The target was a WXG100 family type VII secretion target from Actinoallomurus, possibly a single domain of it: MAQQETAQNRAAMRVAAGHIDDSASQIRGQQTNLNSHKDAVLVGWKGDAASAFGAAFLAFDEDMKKVLSTLDKLHESLVHNEINYQKNEESQKEAVNNIHNFINGF

The starting design was a 72-residue minibinder: MESISNIVKWKAKEDLKEAIEILDNRSRRFVKGVKKLIDDDGDDPDPVKEFEKPLEKDIETMKKILKSAMKA

Folding the sequences together gives this model.
Amino acid sequence: MAQQETAQNRAAMRVAAGHIDDSASQIRGQQTNLNSHKDAVLVGWKGDAASAFGAAFLAFDEDMKKVLSTLDKLHESLVHNEINYQKNEESQKEAVNNIHNFINGF
Amino acid sequence: MESISNIVKWKAKEDLKEAIEILDNRSRRFVKGVKKLIDDDGDDPDPVKEFEKPLEKDIETMKKILKSAMKA
């Protein structure tokens, strides 16, 4: 039971990590599309309105980078927790054995 | 013993919710700013109008991607 649930949890983390990485890749594609559209908008367009548009887009692009950074951190967390989950499983076995030995040693 | 998987799932959902909120709030501000530029300038900046439709499509796509990630 517990070992089966641990294996299912690692598999779920691996699937989620892959999905997050795929999502980040797709959002980077959308960011590239938006940058291309922004460049097209600015072709031949000059003046204060054009400068304000460029600045607003740059701020929005920075916000998209924050979304991507969150996805990258989530991917790292899921990968890191999969590794820690394996180590925790091993430590859990050792902890149970050590508790038994400690109690018997009293 | 508390499951690390449950803590990770909770944190992942909170981070994804935050990312969706950032995207939604900032896209609304950006679209609002674009519409103000069109109104204030008094010109008809066709390139900005051409940008609005792809912007809305791309934002909706990003929201769908993030919502799909939340279900994983």
């Amino acid at each position: 039971m517990a070992q089966q649930e641990t294996a299912q949890n690692r598999a779920a983390m691996r699937v989620a990590a892959g999905h997050i990485d795929d999502s980040a890749s797709q959002i980077r594609g959308q960011q590239t599309n938006l940058n291309s559209h922004k460049d097209a908008v600015l072709v031949g367009w000059k003046g204060d309105a054009a400068s304000a548009f460029g600045a607003a887009f740059l701020a929005f692009d920075e916000d998209m980078k924050k979304v991507l950074s969150t996805l990258d951190k989530l991917h790292e967390s899921l990968v890191h927790n999969e590794i820690n989950y394996q180590k925790n499983e091993e430590s859990q076995k050792e902890a149970v054995n050590n508790i038994h030995n400690f109690i018997n040693g009293f | 013993m508390e499951s690390i998987s449950n803590i990770v799932k909770w944190k992942a959902k909170e981070d994804l919710k935050e990312a969706i909120e950032i995207l939604d709030n900032r896209s609304r501000r950006f679209v609002k700013g674009v519409k103000k530029l069109i109104d204030d300038d008094g010109d008809d900046p066709d390139p900005v109008k051409e940008f609005e439709k792809p912007l809305e499509k791309d934002i909706e796509t990003m929201k769908k991607i993030l919502k799909s990630a939340m279900k994983a």

The site ran along the target's helices and included W45 in a loop. It offered aromatic side chains (F53, F57, F60) and aliphatic ones (I27, L34, V67, L71, L74, L78), alongside polar residues such as Q30 and D63. All structures and binding outcomes here were computed by a model, and none was measured. Each variant was compared with the best binder so far, called the parent sequence.

For this binder, K9Y was predicted to be binding-neutral. The starting design could not be placed reliably on the target, so the lysine, in helix 1, had no contacts to compare. The tyrosine lay against target L78, but that brought no clear benefit and it was not kept.

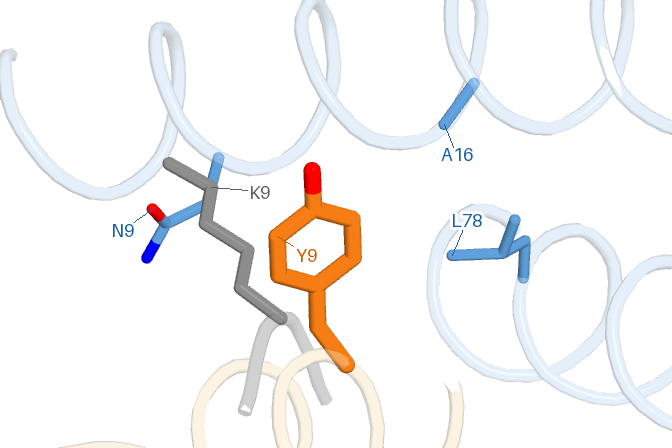
K9Y is shown near target N9, A16 and L78, with the old side chain in gray, the new one in orange and target residues in blue. Only one of the repeated predictions is pictured each time, with dashes for its possible hydrogen bonds; the text counts only contacts that most of the models share.

Scoring placed R26K, also in helix 1, level with the parent sequence. The swap preserved the positive charge, and the binder's position stayed uncertain with either residue. The starting design remained the parent.

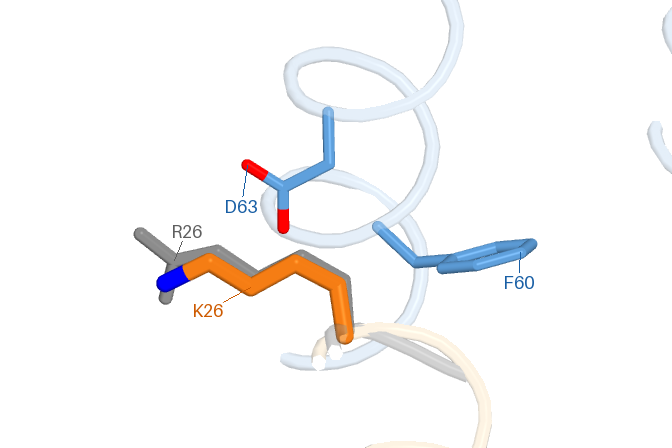
R26K is shown with target F60 and D63.

With I22Y, the binder was expected to hold the target more strongly. A defined pose emerged, in which this helix 1 tyrosine rested against target D63 and K66 and hydrogen-bonded to D63. A ring tipped with a hydroxyl probably suited that charged patch, since isoleucine's side chain cannot form such a bond. Y22 was carried forward.

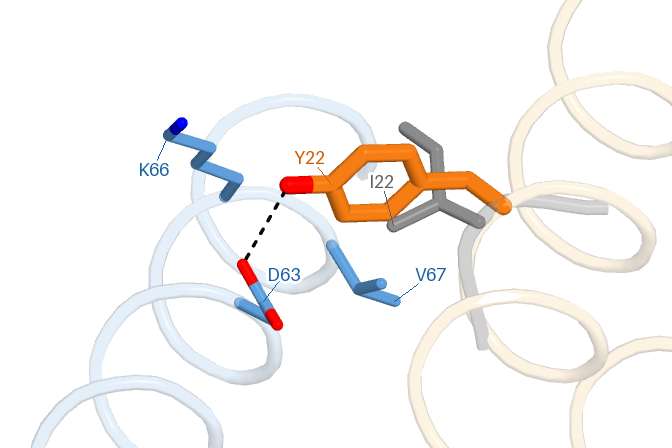
I22Y is shown with target D63, K66 and V67.

For the T61E variant, predicted affinity held steady. Threonine and glutamate both leaned on target Q30 from helix 2, suggesting that this polar contact tolerated extra length and charge. Binder D15 also picked up target L74, but the swap was not adopted.

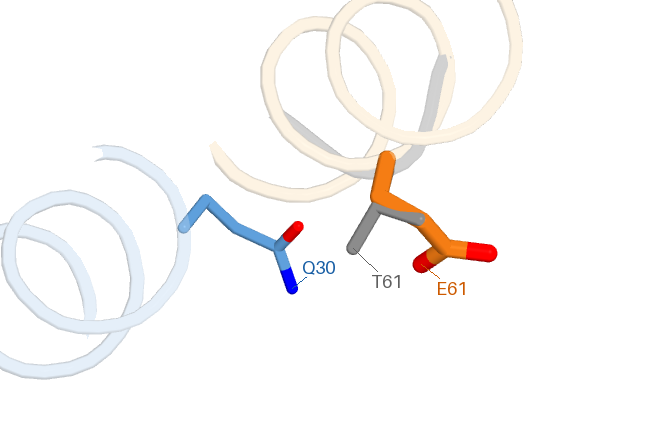
T61E is shown beside target Q30.

L66V left the parent sequence as by far the better predicted binder. The helix 2 leucine had reached a hydrophobic cluster of target I27, V67 and L71, and with valine the model no longer settled on a pose. Valine is shorter and less comfortable in a helix, so it may have failed to fill an anchoring site. L66 stayed.

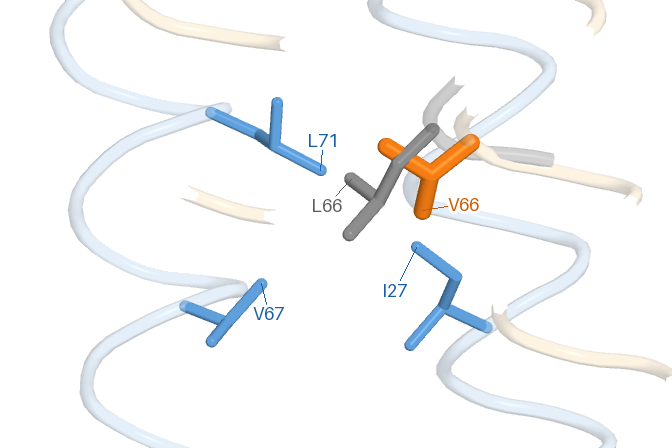
L66V is shown with target I27, V67 and L71.

R26F was predicted to hinder binding and was dropped. In the parent, the arginine formed a salt bridge with target D63, whereas phenylalanine lay against target F60. The binder shifted: its S27 and F30 lost target F60 and its L37 lost target F53, although its I38 gained target W45. The new aromatic contact apparently did not repay the lost charge pairing and disturbed packing.

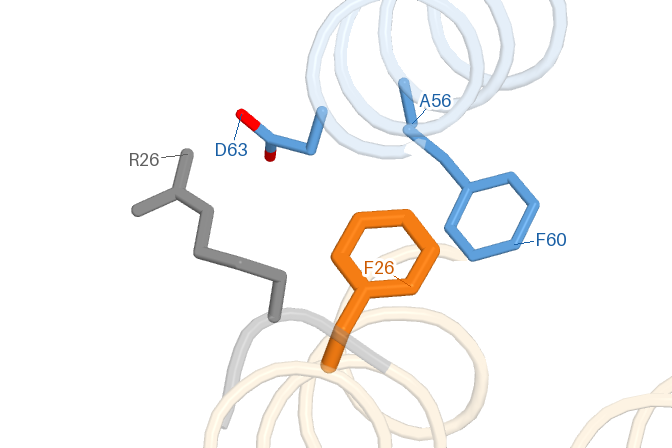
R26F is shown with target A56, F60 and D63.

The model ranked D41W about even with the parent sequence. At the end of helix 1, aspartate had only grazed target W45 and A49, and tryptophan made fuller contact with A49. Extra bulk seemed to offer little there, so D41 remained.

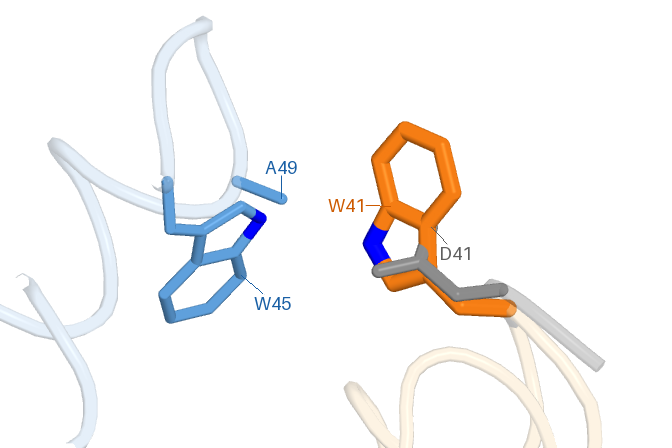
D41W is shown with target W45 and A49.

Edited by T61N, the binder was expected to bind about as strongly as before. Asparagine only brushed target Q30, where threonine had sat firmly. Together with the glutamate result, this suggested that little depended on that contact. The parent was unchanged.

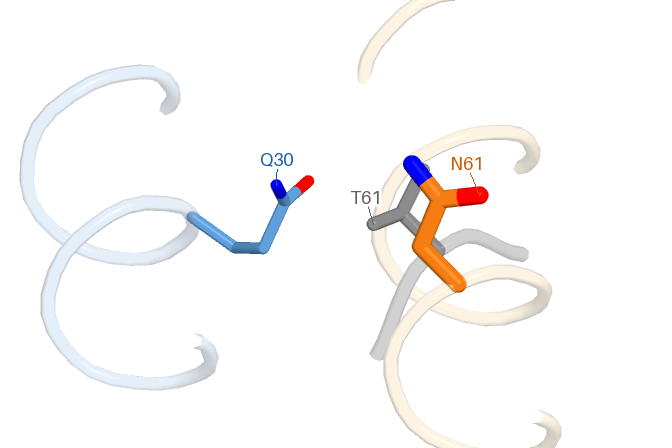
T61N is shown beside target Q30.

For R26K, now tried with Y22 present, computed affinity stayed about the same. Lysine touched target F60 and D63 without arginine's salt bridge, and binder D15 gained target L74. A positive charge near D63 may therefore have been enough, even without that particular bridge. Arginine was retained.

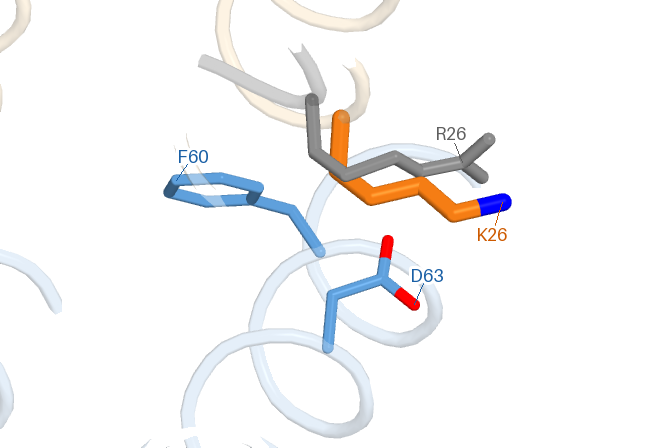
R26K is shown next to target F60 and D63.

I65T produced a predicted match for the parent sequence and was not taken up. Threonine kept this helix 2 position's contacts with target S23, Q26 and I27 and added a hydrogen bond to Q26, while binder D15 again met target L74. On this partly polar patch, the bond may have offset the smaller hydrophobic surface.

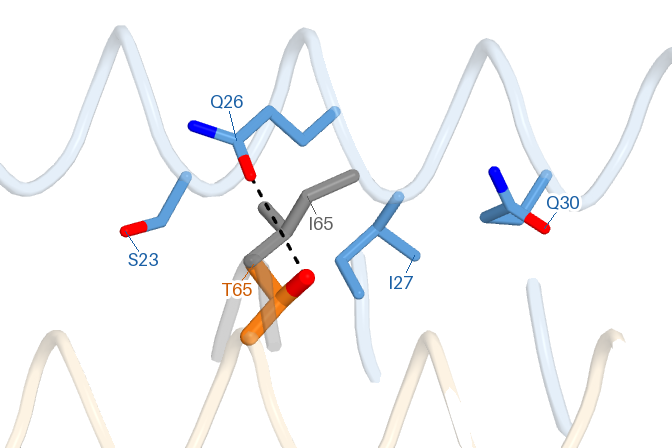
I65T is shown with target S23, Q26, I27 and Q30.

D43G helped predicted binding greatly and joined the parent sequence. Neither residue, in the loop between the binder's helices, made lasting contact with the target, so direct contacts did not explain the gain. Elsewhere, binder D15, R26 and I38 gained target L74, F60 and W45, respectively, while binder L37 lost target F53. Glycine may have eased the turn, or removing a charge may have relieved repulsion in an aspartate-rich stretch.

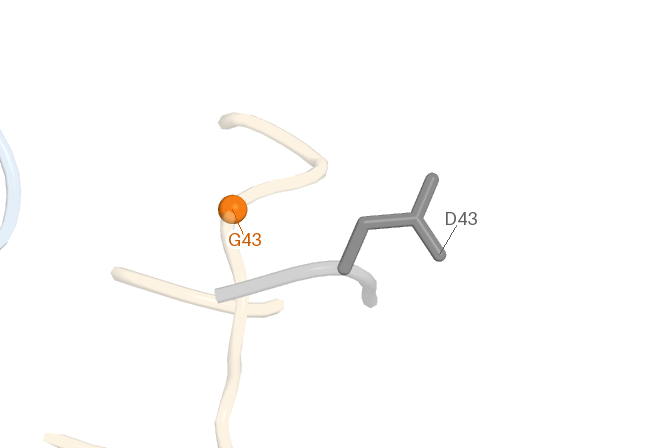
D43G is shown with the old binder laid onto the new pose and no target residue near enough to draw.

Scoring put L16A/P47A/T61Q/L66E far below the parent sequence, and the set was discarded. In helix 1, L16 had contacted target I20 and L74, but alanine scarcely reached L74. In helix 2, position 47 lost target W45, position 61 moved from target Q30 to Q26, and position 66 lost target I27, V67 and L71. The pose shifted, pulling binder P54 and D58 off target H37 and L34, though binder L23 and L37 gained contacts. Placing a charge at the hydrophobic position 66 was a plausible cause, given the valine result, but the four swaps were not separated.

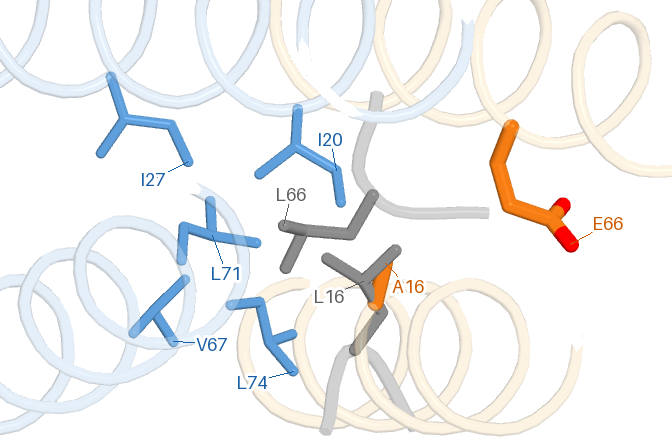
L16A and L66E are shown with target I20, I27, V67, L71 and L74.

With R26D, the binder was expected to bind much less strongly. Aspartate still touched target F60 and D63, but set its negative charge beside that of D63. Binder L16 and Y22 also lost target I20 and K66, respectively, and binder D58 lost a hydrogen bond to the backbone of target L34. Electrostatics seemed to fit the whole series: the positive residues were equivalent, neutral phenylalanine was worse, and aspartate was far worse. R26 stayed.

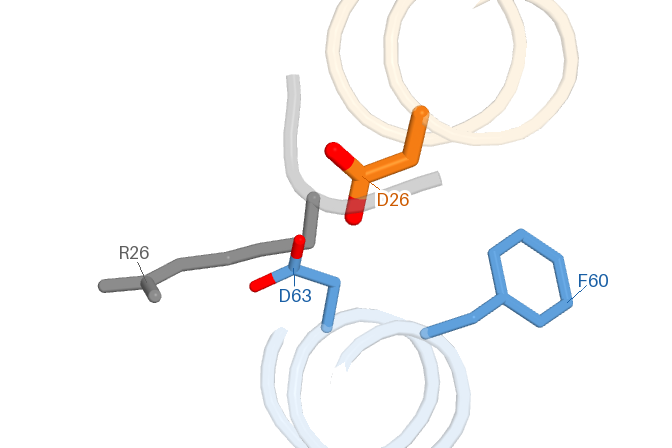
R26D is shown with target F60 and D63.

For the L55M variant, predicted affinity improved. Leucine in helix 2 had contacted target L34, and methionine kept that contact while also reaching target F60. Its longer, flexible side chain probably bridged the two hydrophobic residues better. The swap was kept, despite binder E2 coming near the like-charged target E5.

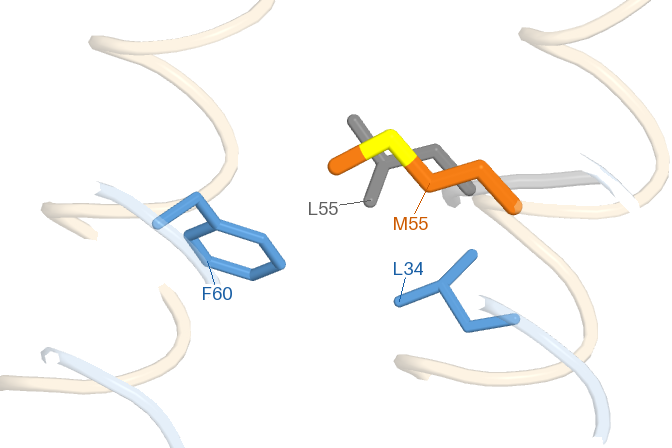
L55M is shown with target L34 and F60.

Against V8T/D58R/I65Q/A69S, the parent sequence remained the better modelled binder and was retained. In helix 1, T8 added a hydrogen bond to the existing contact with target N81. In helix 2, R58 still bonded to target Q30 and touched N33, but lost aspartate's bond to the backbone of target L34. Binder Q65 kept isoleucine's contacts and added bonds to target Q26 and, through its own backbone, S23. Binder S69 also bonded to target S23, which alanine had only skimmed. The new hydrogen bonds may not have repaid the cost of taking polar groups out of water, though no single swap could be blamed.

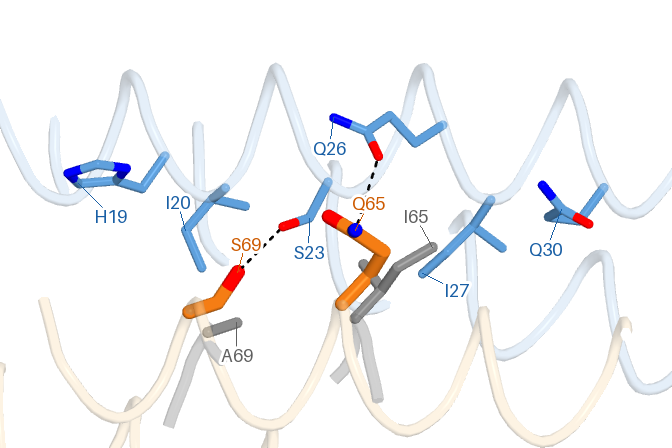
I65Q and A69S are shown with target H19, I20, S23, Q26, I27 and Q30.

A12I/P47L/F51A/A72L was predicted to help binding, and all four swaps were kept. In helix 1, A12 had hardly reached target L74, whereas isoleucine settled against target L78. The leucines at binder positions 47 and 72 maintained contacts with target W45 and H19, respectively. In helix 2, F51 had spanned target L34, H37, K38, V41, F53 and F57, and alanine retained only V41.

The pose shifted, and binder M55 now touched the other five, suggesting that the smaller residue had made room. Binder I4 and S5 gained target N9 and binder Y22 gained target V67, while binder V8 left target N81 and binder R26 lost its salt bridge to target D63. The credit belonged to the set, since none of its swaps was tested alone.

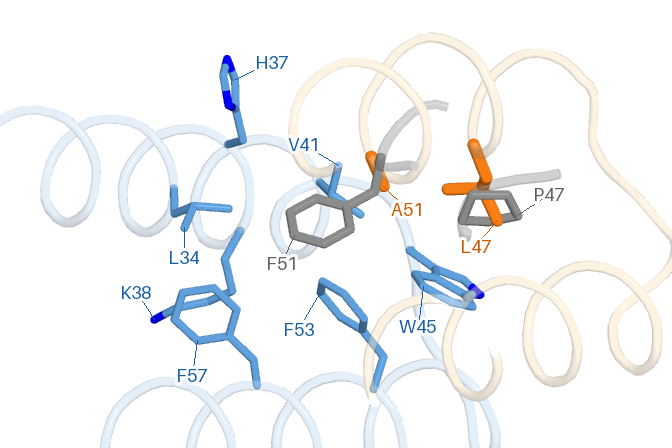
F51A and P47L are shown with target L34, H37, K38, V41, W45, F53 and F57.

The best design overall was thus A12I/I22Y/D43G/P47L/F51A/L55M/A72L, which had a confidently modelled interface and was predicted to bind far better than the start. Its sequence was: MESISNIVKWKIKEDLKEAIEYLDNRSRRFVKGVKKLIDDDGGDPDLVKEAEKPMEKDIETMKKILKSAMKL

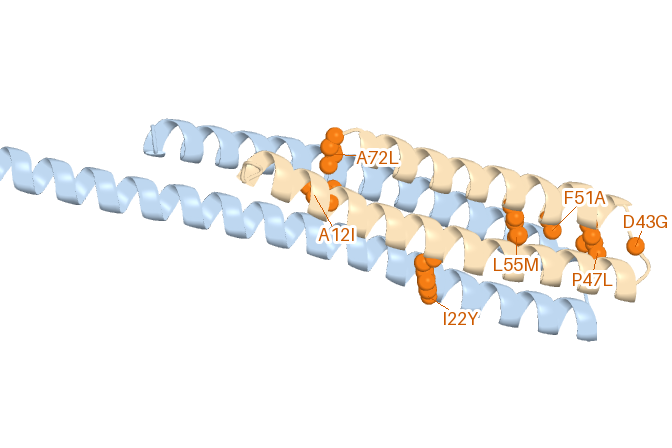
The whole final complex is shown with the target in pale blue, the binder in pale orange and side chains that differ from the start as orange spheres.

For this target, the predictions favored a long hydrophobic face spread over two helices. On binder helix 2, that meant leucine at 66 against target I27, V67 and L71, and methionine at 55 against target L34 and nearby aromatics. Binder F30 and M62 also made broad contacts but were never varied. Near target D63, the model preferred a hydrogen-bonding tyrosine at binder position 22 and a positive residue at 26. It also favored glycine at loop position 43 and, as a group, larger aliphatic residues at 12, 47 and 72 with alanine at 51. Binder positions 41, 61 and 65 tolerated the single swaps tried. The predictions argued against shortening L66 (and probably against charging it), putting phenylalanine or especially aspartate at 26, and making several contact residues polar at once, even when that added hydrogen bonds.